# A minibinder against a YbaB/EbfC family protein

The target was a YbaB/EbfC family nucleoid-associated protein from *Saccharopolyspora indica*. Its site was mostly helical, combining a long stretch near the N-terminus with another near the C-terminus.

Target sequence: MNADLPEMTDLLQRMQHQQAEIDRIRRDIDSSLVSGCSRDNEVTATVRGTGRFTEIAIDPEALRRYDARDIGEMVAEAANDALEQLAKTAEQRLTPVLGELG

Starting binder, 80 residues: SYDEVMEKMLSKELEKIMFNVQLVMKGVNHADLDELQEAYNLLKDAFDDVKDMSPEYDTETIKEAQKLLEKLAKAIDKRR

This is the structural model for those sequences.
């Protein structure tokens, strides 16, 4: 069995396939919506894969229990969680392709 | 962060393409002009993706990719 060097055509096709797969995944991530929430799930933030937040949802009962400073803190928690979930999503989507080719 | 994940991904893709282009260069006498041009285009695209994502990114990988692009361009020019 000859395992030394792949045919030049096969090598180039693998390179093209890898780029196409990664481009597809990047496009899928860019169009996705990912959510995060505050510690008690009272504020939820939704972010698009491009980094643009599309929604901040606040439980109306949180507005009764907490003052504005607390609500602002909860919004920051939800936003940071959404960004962390986006990073995890990107890593999860890309790992099979990059590991498959390596 | 998301930006860090994407930067690492693009850099890993570039490294894999660089490894394959180095194999192309080892067999350069057996590659035709179209194959050398295609290898150049694939490496250039991956290089540009990293630079577009992180224009200030200046690592050993980027420097090596640039040198490899130059070697490939010279090999293409000699065939003309």
């Amino acid at each position: 069995m000859n395992a030394d060097l792949p045919e030049m055509t096969d090598l180039l096709q693998r390179m093209q396939h890898q780029q196409a797969e990664i481009d597809r995944i990047r496009r899928d991530i860019d169009s996705s919506l990912v959510s995060g929430c505050s510690r008690d799930n009272e504020v939820t933030a939704t972010v698009r894969g491009t980094g643009r937040f599309t929604e901040i949802a606040i439980d109306p009962e949180a507005l009764r229990r907490y003052d504005a400073r607390d609500i602002g803190e909860m919004v920051a928690e939800a936003a940071n969680d959404a960004l962390e979930q986006l990073a995890k999503t990107a890593e999860q989507r890309l790992t099979p392709v990059l590991g498959e080719l390596g | 962060s998301y930006d860090e994940v994407m930067e690492k991904m693009l850099s890993k893709e570039l490294e894999k393409i660089m490894f394959n282009v180095q194999l192309v260069m080892k067999g350069v006498n057996h590659a035709d002009l179209d194959e050398l041009q295609e290898a150049y285009n694939l490496l250039k695209d991956a290089f540009d993706d990293v630079k577009d994502m992180s224009p200030e990114y200046d690592t050993e990988t980027i420097k090596e990719a640039q040198k490899l692009l130059e070697k490939l361009a010279k090999a293409i020019d000699k065939r003309r």

All structures and binding changes here were computational predictions, not experimental observations. Each variant was built on, and compared with, the incumbent, the best design up to that point.

## Side chains facing target Q16 and L98

The first mutation was L42K, in binder helix 2, where leucine lay against target M15 and Q16 and made a backbone hydrogen bond with Q19. Carrying it, the binder formed a predicted interaction that matched the incumbent's. Lysine kept both packing partners and hydrogen-bonded to target Q19, so its long stem apparently stood in for leucine. It was not kept.

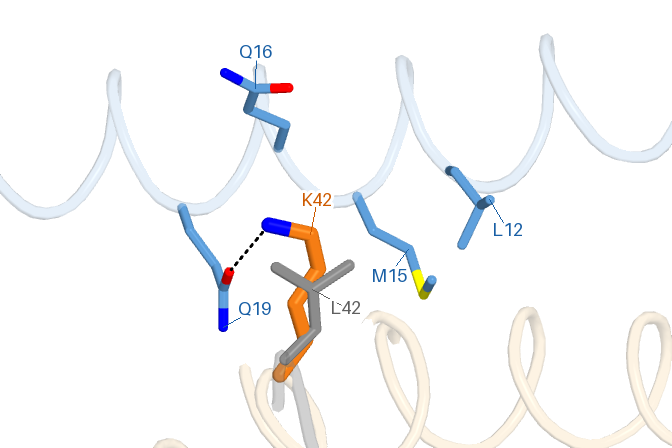
L42K near target M15, Q16 and Q19, with the old side chain gray, the new one orange and target residues blue. Here and below, any dashes link polar atoms that lie close in one sampled model; only those that persist from model to model count as bonds in the text.

In helix 1, K12R replaced a lysine resting on target L98. This seemed to leave predicted affinity where it was. Arginine added hydrogen bonds to the backbone of target L98 and E100, perhaps too exposed to water to pay off. Lysine stayed.

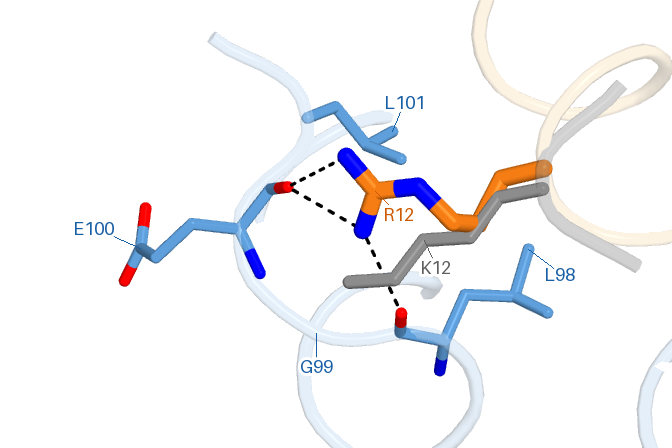
K12R beside target L98, E100 and L101.

## Helix 1 and the target's C-terminal helix

Y2I replaced a tyrosine that touched target I29, L86, A87 and A90. The calculations indicated that it favored complex formation. Isoleucine touched only target L86, yet a compact side chain may have let the helix end settle more comfortably than a ring did. This variant became the incumbent.

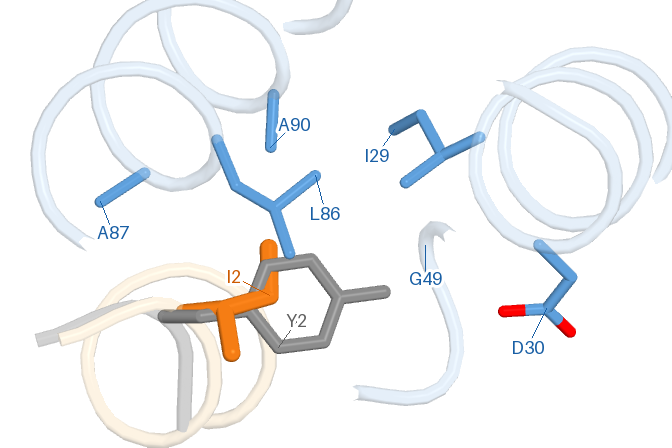
Y2I among target I29, L86, A87 and A90.

M9L altered a binder methionine that reached target I22, R26, L94 and L98. Set against the incumbent, the variant was a weaker predicted binder. Leucine held only target L94 and L98, suggesting that in this setting it could not bridge the two target helices. Methionine was retained.

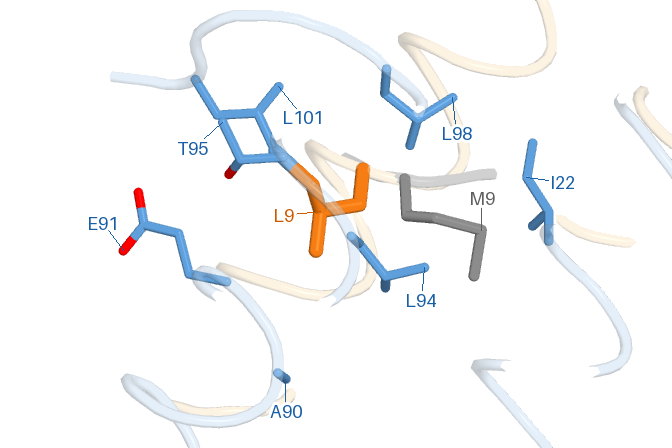
M9L with target I22, L94 and L98.

E13V exchanged a binder glutamate lying against target I22. In the predicted ranking, it underperformed the incumbent and was dropped. Valine touched target I22 and L98, but binder K8 and K16 lost their contacts with target L101 and L98, respectively. A nonpolar group was apparently a poor substitute for the acid.

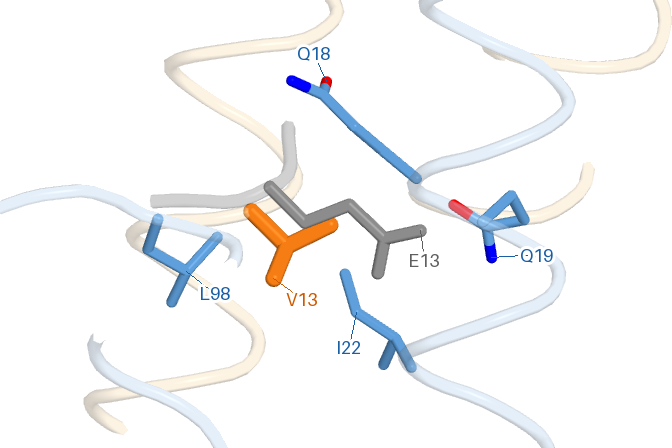
E13V near target I22 and L98.

## The loop and its flanking helices

The next variant combined K16L, H30R and E38K. Binder K16 had touched target Q18 and L98, loop residue H30 had no steady partner, and E38 had met target L12 and hydrogen-bonded to Q16. With these mutations, the modelled interaction was stronger than the incumbent's.

Binder L16 contacted target Q18 and L101, R30 remained free, and K38 kept only target L12. Binder E13 also gained a salt bridge to target R26. Better nonpolar packing or charge balance could have helped, but no single mutation could be credited. All three were carried forward.

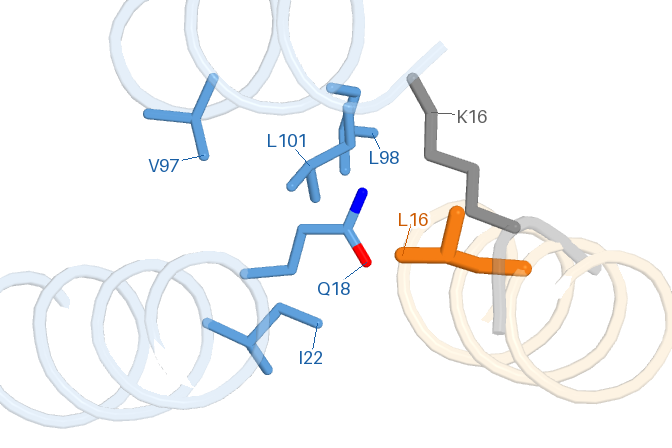
K16L beside target Q18, L98 and L101.

A31L, L36F and A46L were also made together. Binder A31, in the loop, and L36, in helix 2, both touched target M8, while A46 only grazed target Q19. The combination appeared to leave predicted affinity far lower. Binder L31 kept target M8 and L46 reached target Q19, but F36 had no steady contact, and binder V24 and E35 lost target M15 and T9, respectively. Crowding was plausible, though the blame could not be apportioned. None was kept.

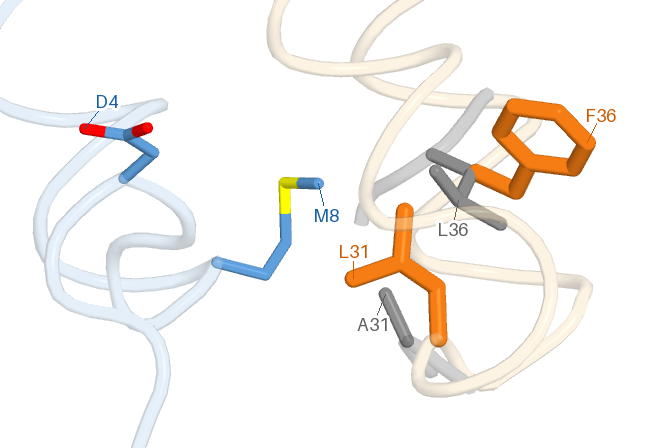
A31L and L36F near target D4 and M8.

E35Q removed the charge from a helix 2 glutamate that touched and hydrogen-bonded to target T9. The calculations indicated that it was neutral toward complex formation. Glutamine lay against target M8 instead, suggesting that the hydrogen bond was dispensable. The incumbent stood.

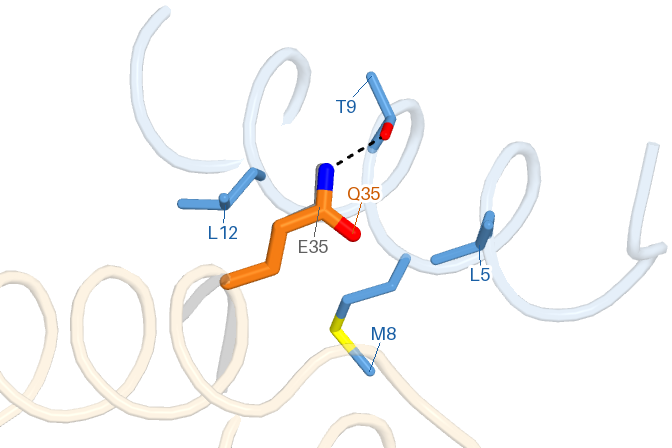
E35Q with target M8 and T9.

## Around target I22, R26 and I29

E13Q changed the binder glutamate that now both touched target I22 and paired with target R26. The variant was predicted to bind more weakly than the incumbent and was discarded. Glutamine kept target I22 but could not form the salt bridge. Together with the valine result, this suggested that negative charge mattered here, although the bridge had not been evident at that earlier stage.

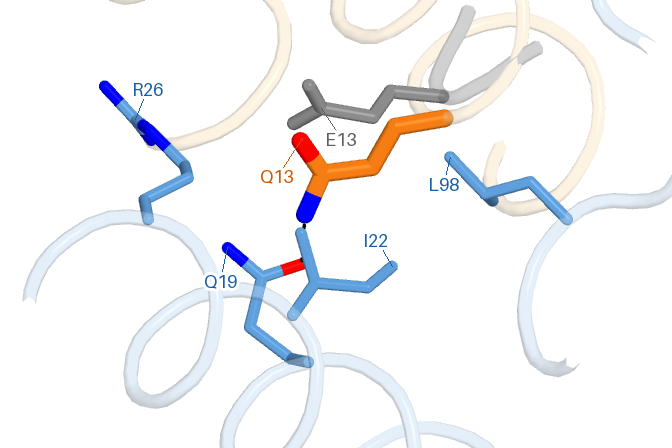
E13Q near target I22 and R26.

M9L was then made on the current incumbent, whose methionine contacted target I22, I25, R26 and L94. In the predictions, it outperformed the incumbent and took its place. Leucine kept all four partners, and binder V5 gained target L94. The intervening triple mutation had probably shifted the fit enough for the less flexible leucine to span both helices. The same mutation could thus hurt or help, depending on its surroundings.

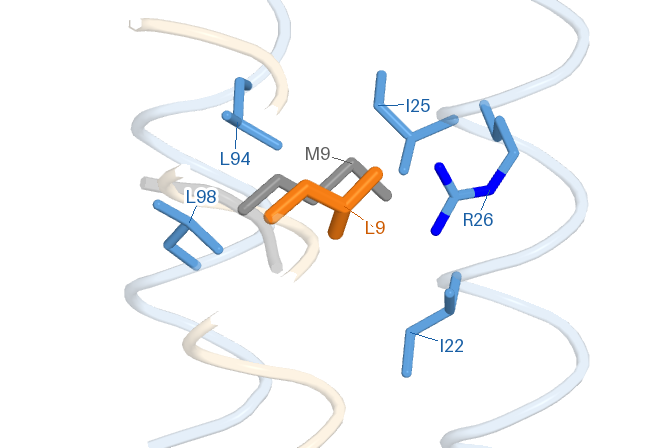
M9L among target I22, I25, R26 and L94.

M6I shortened a helix 1 side chain that reached target I29. Carrying it, the binder had a computed interaction about equal to the incumbent's. Isoleucine found no steady partner, so that contact probably contributed little. Methionine remained.

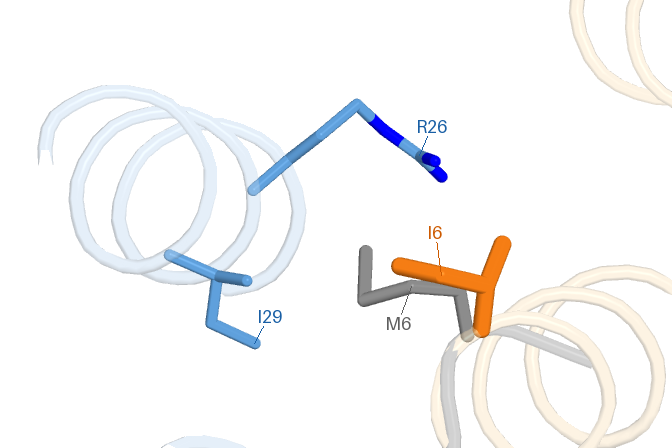
M6I near target R26 and I29.

## Packing along both binder helices

A39L enlarged a helix 2 alanine that only brushed target L12 and M15. It seemed to leave expected affinity unchanged. Leucine reached target M8, L11, L12 and M15, but binder V24 and L36 lost target M8, and binder E35 lost target T9. Gains and losses may have cancelled, and alanine stayed.

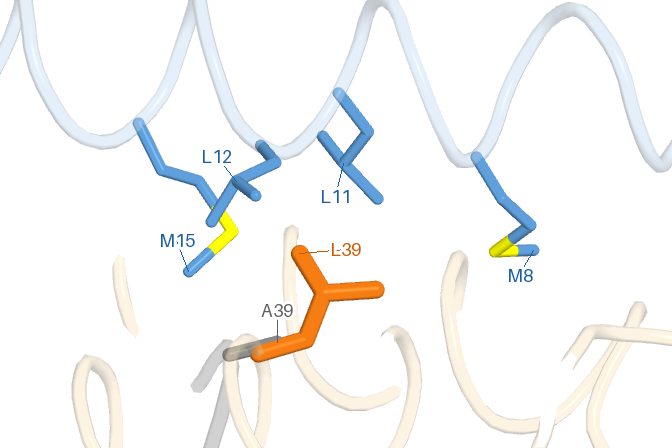
A39L facing target M8, L11, L12 and M15.

L43I rearranged a binder side chain resting on target M15. The calculations showed essentially no effect on complex formation. Isoleucine kept that contact, suggesting that either branched shape served. The incumbent was unchanged.

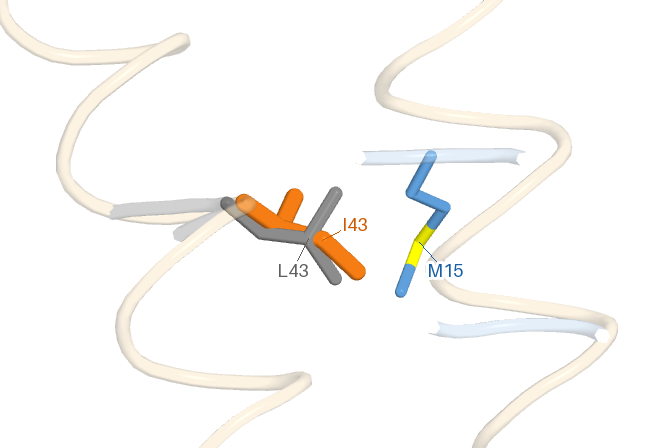
L43I beside target M15.

I2W put tryptophan at the start of helix 1, where isoleucine touched target L86. Against the incumbent, this variant was a far weaker predicted binder and was dropped. The ring reached target I29, L86 and A90, but binder V5, M6 and L9 lost target L94, I29 and I22, respectively. As with tyrosine, a bulky aromatic seemed to gain local contacts at the expense of the overall fit.

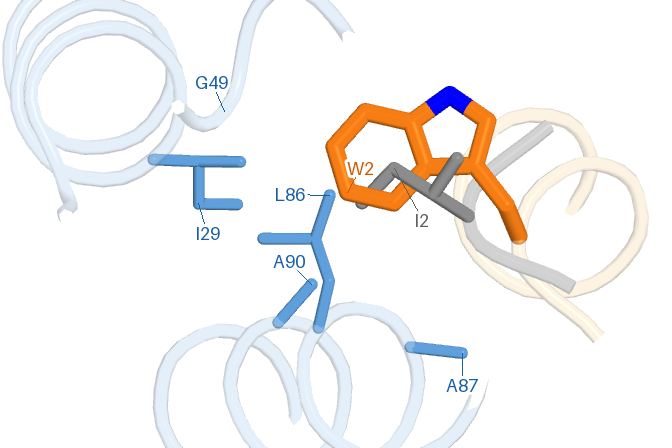
I2W among target I29, L86 and A90.

L42M replaced the binder leucine lying against target M15 and Q16. Its predicted standing fell far below the incumbent's, so leucine stayed. Methionine kept both partners, while contacts shifted in distant helix 1, where binder V5 lost target A90 and L94. The local contacts did not explain so large a loss, especially since lysine, also long and flexible, had been tolerated earlier.

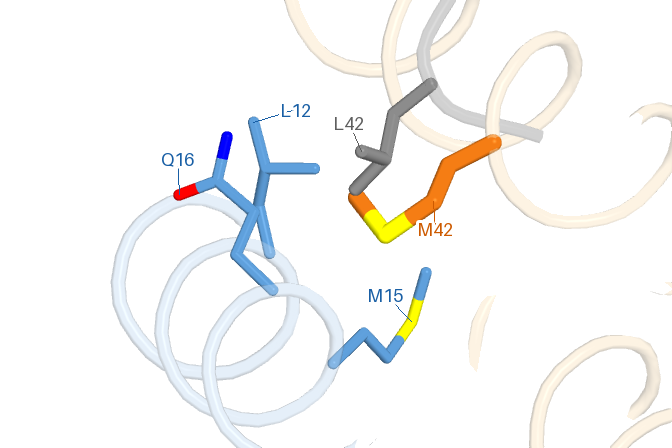
L42M near target M15 and Q16.

L16H exchanged the binder leucine that touched target Q18 and L101. With histidine, the modelled interaction was weaker than the incumbent's. It hydrogen-bonded to target Q18 and kept L101, but binder K8 lost a salt bridge to target E91, and other contacts rearranged. The polar ring probably suited this partly nonpolar patch less well than leucine, which was retained.

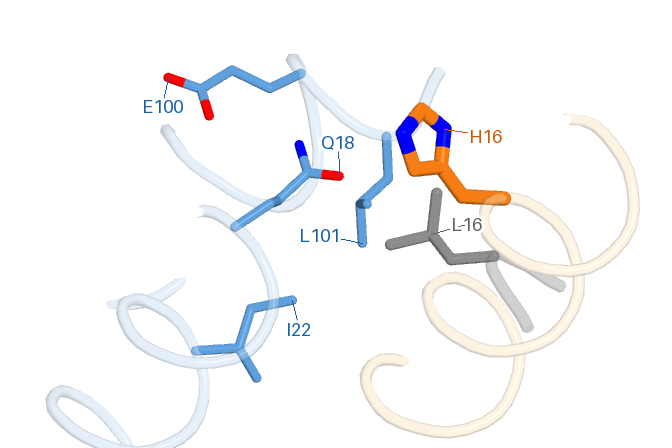
L16H with target Q18 and L101.

A46P replaced the helix 2 alanine that grazed target Q19. Predicted affinity appeared to stay where it was. Proline made contact with that glutamine, possibly offsetting its usual cost within a helix. It was not adopted.

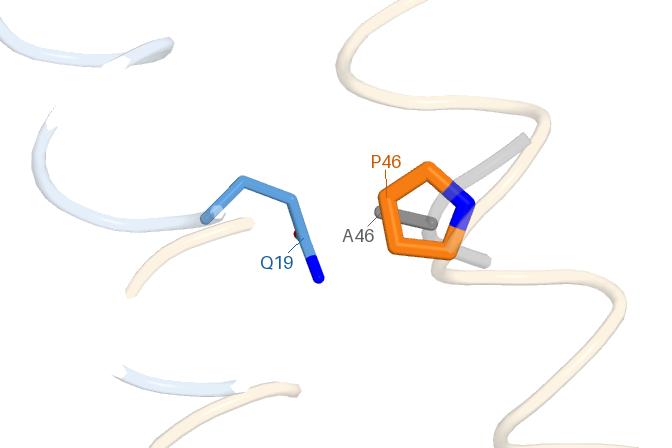
A46P beside target Q19.

## The whole interface

The best design carried Y2I, M9L, K16L, H30R and E38K. It was predicted to bind far better than the start, with a confidently modelled interface.

Final binder: SIDEVMEKLLSKELELIMFNVQLVMKGVNRADLDELQKAYNLLKDAFDDVKDMSPEYDTETIKEAQKLLEKLAKAIDKRR

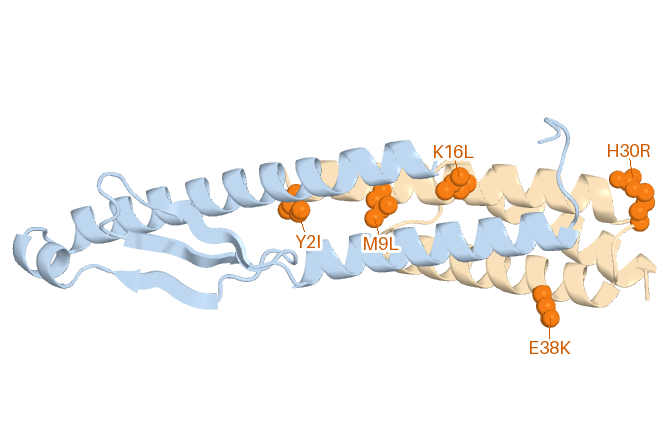
The final complex, with the target pale blue, the binder pale orange and side chains that differ from the start as orange spheres.

The predictions favored a binder whose first helix joined both target helices through compact nonpolar side chains: isoleucine at position 2 against target L86, valine at 5 against target A90 and L94, and leucine at 9 between target I22 and L94, provided its surroundings allowed that reach. They preferred glutamate at binder position 13, near target R26, and leucine over histidine at 16, beside target L101. Further along, binder V24, L36, L42 and L43 covered the nonpolar patch around target M8 and M15.

The models disfavored large aromatics at binder position 2, loss of the acid at 13, methionine at 42, and simultaneous enlargement of 31, 36 and 46. Extra contacts alone did not reliably improve predicted binding, so a new side chain was best judged by how well the rest of the interface held together.